Variants of a minibinder against a YtkA-like domain

The target was a bacterial YtkA-like domain-containing protein.

Target sequence: MILTGAFLAEDARTVNSKLDVSGGVLSRFVLGPNRAARFVLVVLTRADGEDSDRRVDVKIVPPTLGEPLRMSFEAPEAAVGEYPGFAFFDIGVTLPVDGRWVVEVTGGGETLSLPLAVSSWEAPPPAAFA

Starting binder sequence: NIVLITFRPDGSGGIEATIRPIDSEAEAERARRAYFRYMRRLRRQMGSARQFRRIAYMQENAALREIEKAPGIDKRRLRRAVRRMFRRVRAIAN

All structures here were computer models, and the binding outcomes were predicted from them rather than measured.

The first candidate carried Y35V in the binder's first helix, where tyrosine lay against target P124 and A127. Predicted binding stayed about the same, so the starting sequence remained the working design. Valine kept A127 but lost P124, suggesting that the ring's extra reach contributed little.

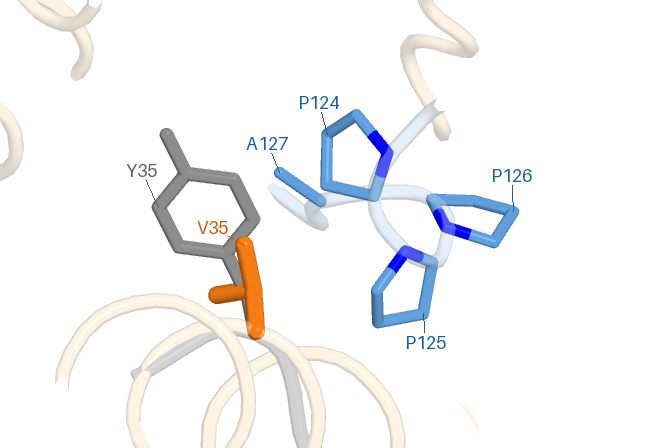
Y35V beside target P124, P125, P126 and A127, with the old side chain gray, the new one orange and target residues blue. Here and below, any dashes link polar atoms that lie close in one sampled model; a bond that most other predictions lack is treated as absent in the text.

V3I altered the first strand, where valine touched target F129 and shared a backbone hydrogen bond with it. As modelled, the binder plausibly bound about as well, and the change was set aside. Isoleucine kept both interactions, probably because the two branched residues suit a strand similarly.

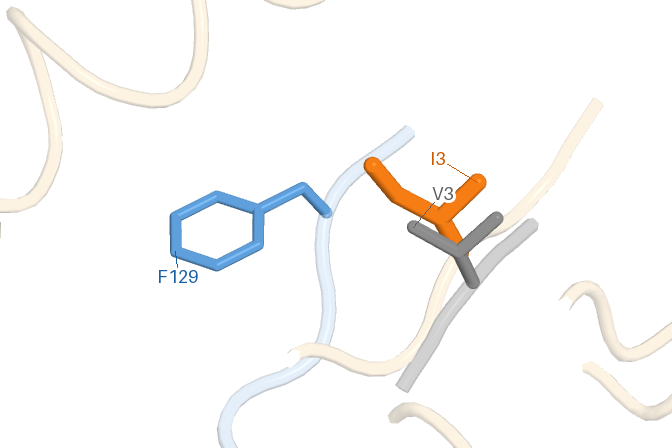
V3I beside target F129.

Y38H replaced a first-helix tyrosine resting on target P124 and P125. This candidate was predicted to be a stronger binder and became the working design. Histidine kept both prolines, added target E122 and A123, and hydrogen-bonded to the E122 backbone. Its smaller ring apparently placed a polar nitrogen where the target loop could use it.

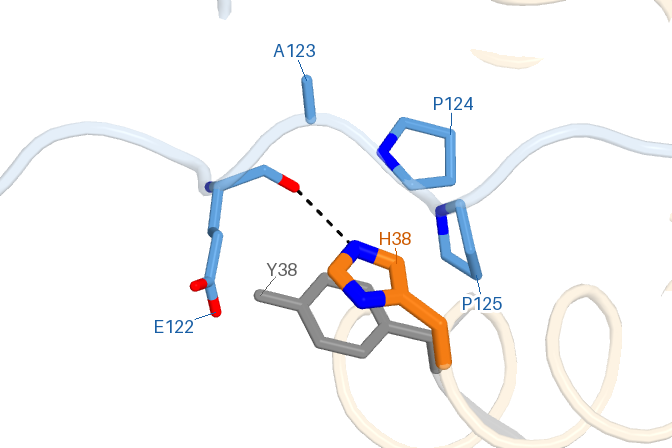
Y38H beside target E122, A123, P124 and P125.

G13Y changed a loop glycine that shared a backbone hydrogen bond with target N34. The predicted effect was unfavorable, and glycine stayed. Tyrosine lay against target P33 and N34, but the hydrogen bond was gone. Glycine allows backbone angles that other residues resist, and the bond may have depended on that freedom.

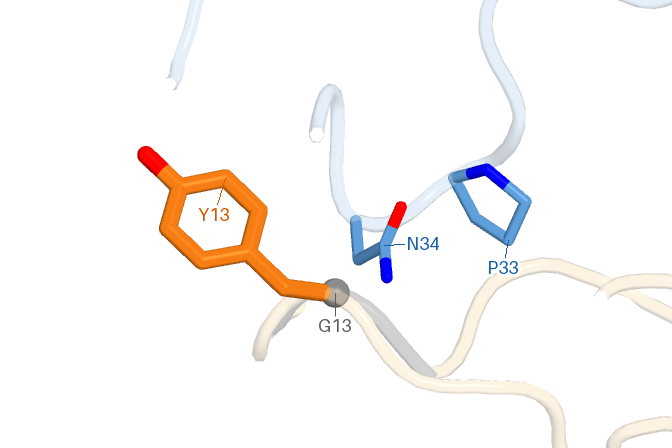
G13Y beside target P33 and N34.

R84N replaced a third-helix arginine that had no lasting contact with the target. The prediction: essentially no change in binding, so arginine remained. Asparagine did not engage the target either, which likely explains why losing the charge mattered little.

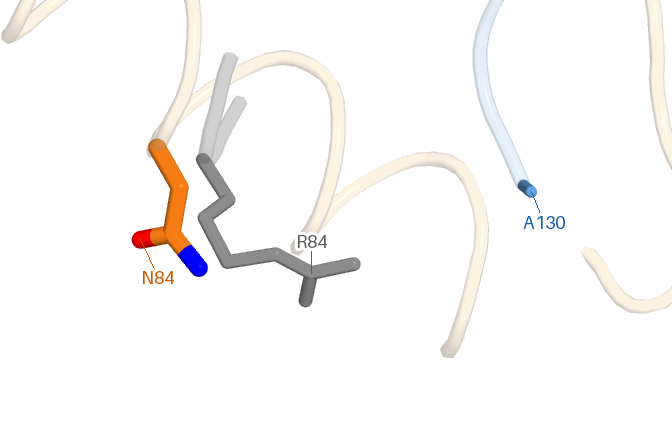
R84N with target A130.

Q59Y enlarged a second-helix glutamine that only grazed target W121 and P124. The modelled interaction lost strength against the working design, and the change was dropped. Tyrosine settled against both residues. Binder M39 and M46 also reached W121, and binder T6 met target P126, but binder I15 lost W121. The ring may have disturbed a better arrangement around the tryptophan, even while adding contacts.

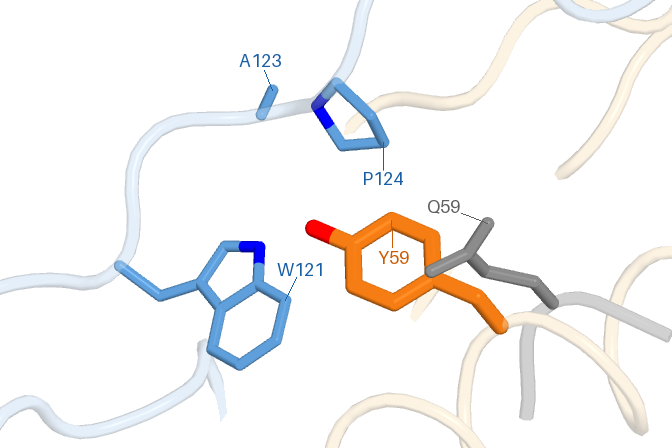
Q59Y beside target W121, A123 and P124.

I55L reshaped a second-helix residue touching target G32, P33 and W121. The prediction was enhanced binding, and the change joined Y38H in the working design. Leucine kept P33 and W121 and gave up G32, so the contacts alone did not explain the gain. Leucine branches farther from the backbone and generally suits helices better, which may have helped.

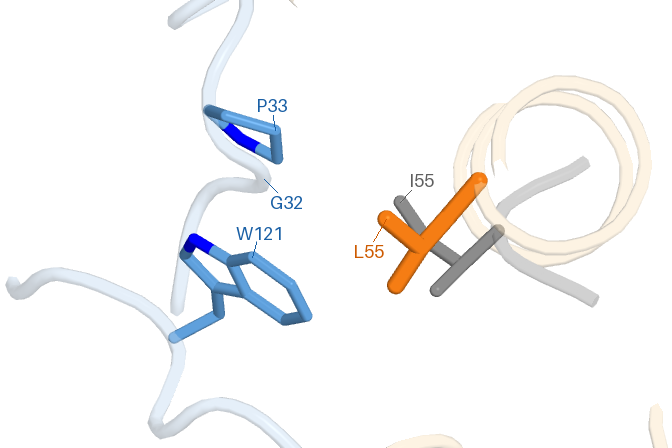
I55L beside target G32, P33 and W121.

Q51E put a negative charge in the second helix, where glutamine touched target A36. With it in place, the binder plausibly bound better in the model, and it too was carried forward. Glutamate kept A36 and reached target R38, as did binder S48. An acid probably suited that positive arginine, which also had binder R50 nearby, although no salt bridge appeared.

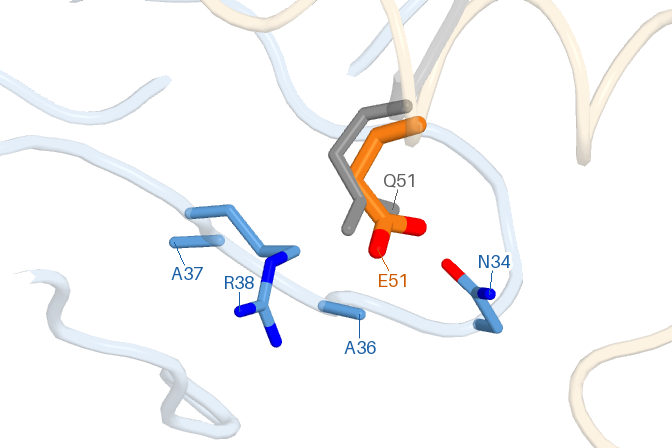
Q51E beside target N34, A36, A37 and R38.

L42V shortened a first-helix leucine that leaned on target W121. This candidate was predicted to be a far weaker binder and was discarded. Valine merely brushed target E122, and binder P9 also lost W121, although binder M46 gained target V30. Leucine's length seemed important for holding the nonpolar cluster around the tryptophan together.

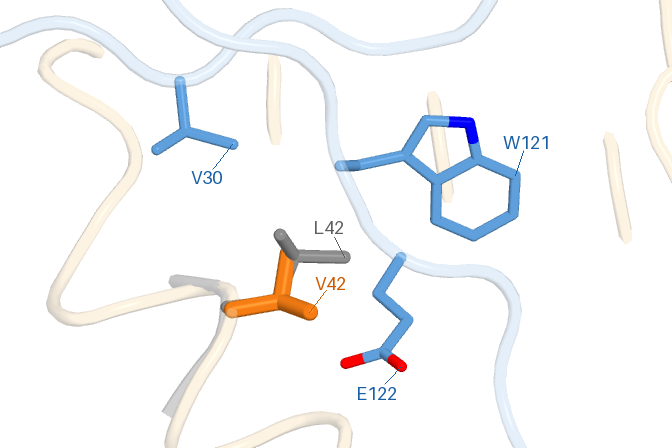
L42V with target V30, W121 and E122.

P9W replaced a first-strand proline that also rested against target W121. The computed effect on binding was strongly unfavorable, so proline stayed. The new tryptophan touched target G32, P33 and W121, but binder Q45 lost its backbone hydrogen bond to target V30. Binder H38 and S48 also lost target A123 and R38, respectively. Making room for the large ring probably shifted the wider interface.

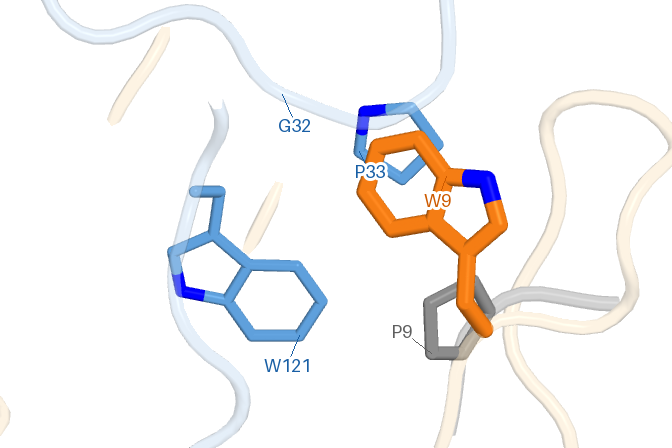
P9W beside target G32, P33 and W121.

M85L altered a third-helix methionine touching target A127 and F129. The predicted result: similar binding, and the change was not kept. Leucine held only F129, and binder E51 lost target R38. Neither lost contact appeared essential, a reason for caution in crediting the earlier Q51E gain to direct contact with R38.

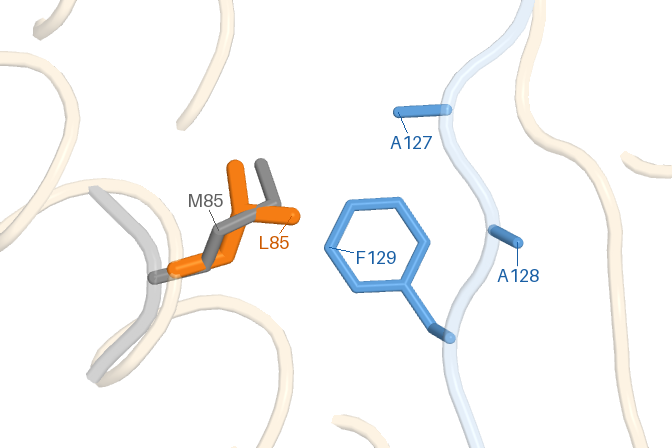
M85L beside target A127, A128 and F129.

R54T replaced a second-helix arginine in faint contact with target N34. The modelled interaction roughly kept its strength, leaving the working design unchanged. Threonine likewise only skimmed N34, while binder M58 gained that residue and binder E51 lost target R38. Position 54 was probably peripheral.

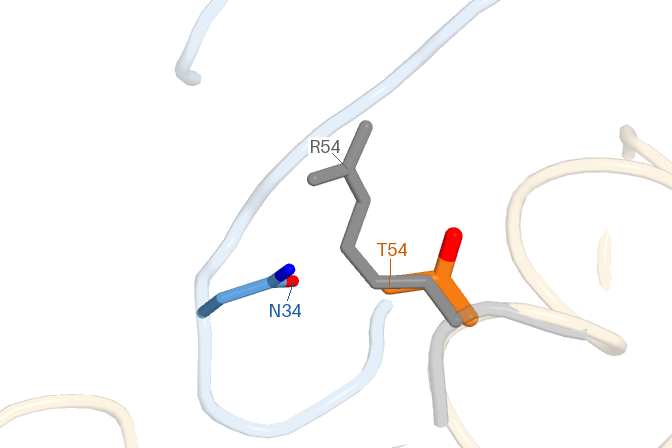
R54T beside target N34.

V3I was then tried on the updated working design, whose first-strand valine still touched target F129 and bonded to its backbone. The change was predicted to do little to binding and was again left out. Both interactions persisted, suggesting that the extra carbon had nothing useful to add.

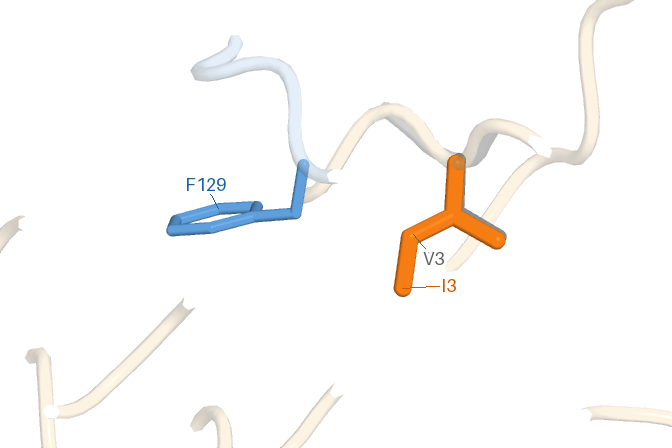
V3I in the updated working design, beside target F129.

F86E swapped a third-helix phenylalanine lying against target F129 for an acid. In the model, the binder plausibly bound much as before, and phenylalanine was retained. Glutamate made no stable target contact, binder M85 lost target A127, and binder M46 gained target V30. The other nonpolar residues around F129 may have made the ring dispensable.

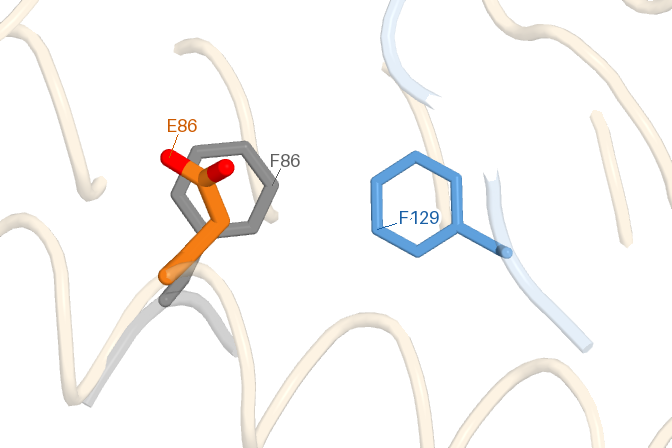
F86E with target F129.

V82L lengthened another third-helix residue touching target F129. This candidate was predicted to be about equally effective and was not adopted. Leucine kept the contact and binder I67 joined it, while binder E51 lost target R38. There seemed to be room for a larger side chain, but no net benefit.

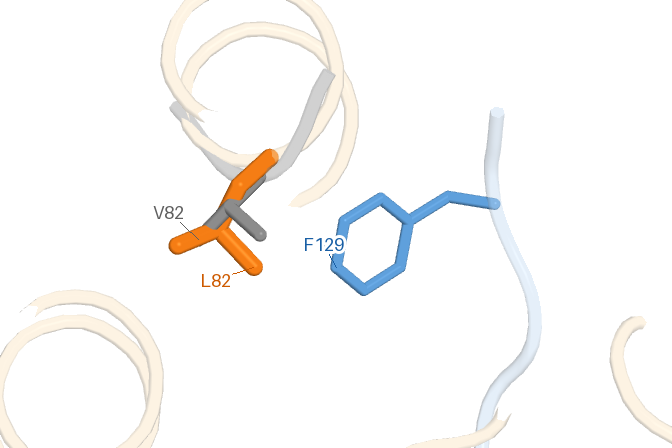
V82L beside target F129.

G14V added a branched side chain to a loop glycine that lightly touched target P33. The computed call was unfavorable, and glycine stayed. Valine had no persistent target contact, although binder M58 reached P33. As at neighboring position 13, the cost may have come from restricting the loop's backbone.

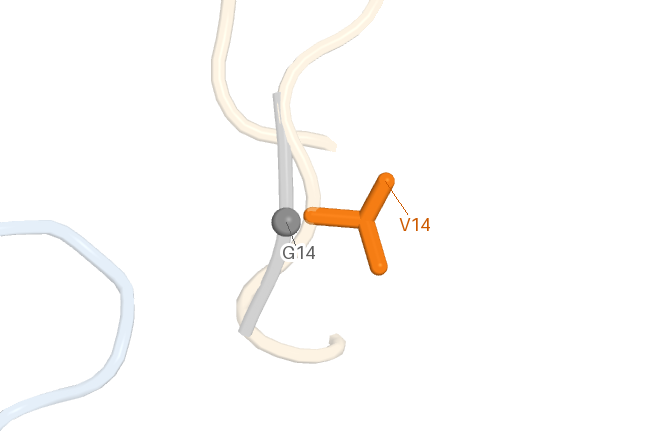
G14V, with no target residue near enough to be drawn.

L55F put an aromatic ring in place of the second-helix leucine touching target P33 and W121. The prediction: a far worse binder, so leucine remained. Phenylalanine kept both contacts, but binder L42 moved from target W121 to V30, and binder H38 lost target A123. Binder E51 traded target R38 for a hydrogen bond to target N34. Taken with the isoleucine result, this suggested a site sensitive to shape, where leucine fitted best and a ring displaced its neighbors.

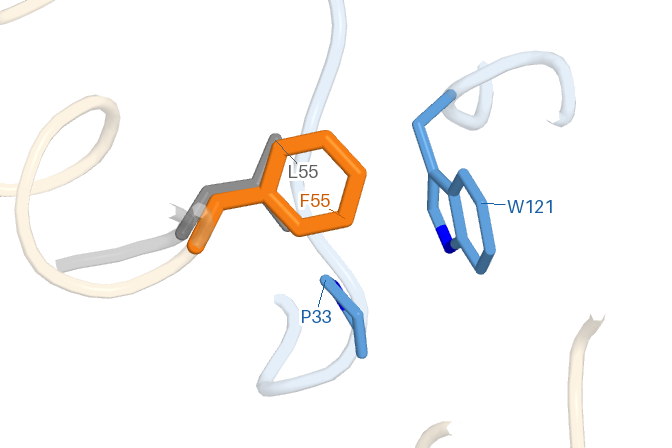
L55F beside target P33 and W121.

The best design overall was Y38H+Q51E+I55L. It was predicted to bind far better than the starting sequence, and its interface was modelled with confidence.

Final binder sequence: NIVLITFRPDGSGGIEATIRPIDSEAEAERARRAYFRHMRRLRRQMGSAREFRRLAYMQENAALREIEKAPGIDKRRLRRAVRRMFRRVRAIAN

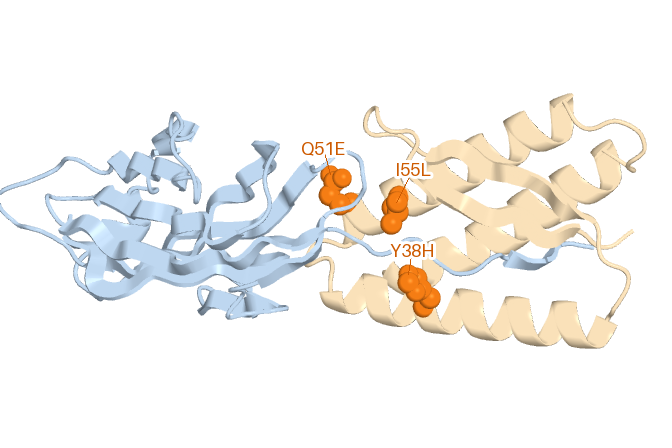
The final complex, with the target pale blue, the binder pale orange and the side chains changed by Y38H+Q51E+I55L as orange spheres.

The predictions favored a closely fitted nonpolar group around target W121, made of binder P9, I15, L42 and L55, with I15 and L55 also covering target P33. They preferred histidine at binder position 38, bonding to the target E122 backbone, and glutamate at 51, near target R38. Backbone hydrogen bonds joined binder V3, I5, G13 and Q45 to target F129, A127, N34 and V30, respectively. Binder R41 and R43 formed salt bridges with target E122 and E10, though neither was varied.

Around target F129, the models tolerated similar nonpolar residues at binder positions 3, 82 and 85, and even an acid at 86. Near target W121 and P33 they were much stricter, favoring designs that kept both loop glycines at 13 and 14, did not shorten L42, and avoided large aromatic rings at 9, 55 and 59.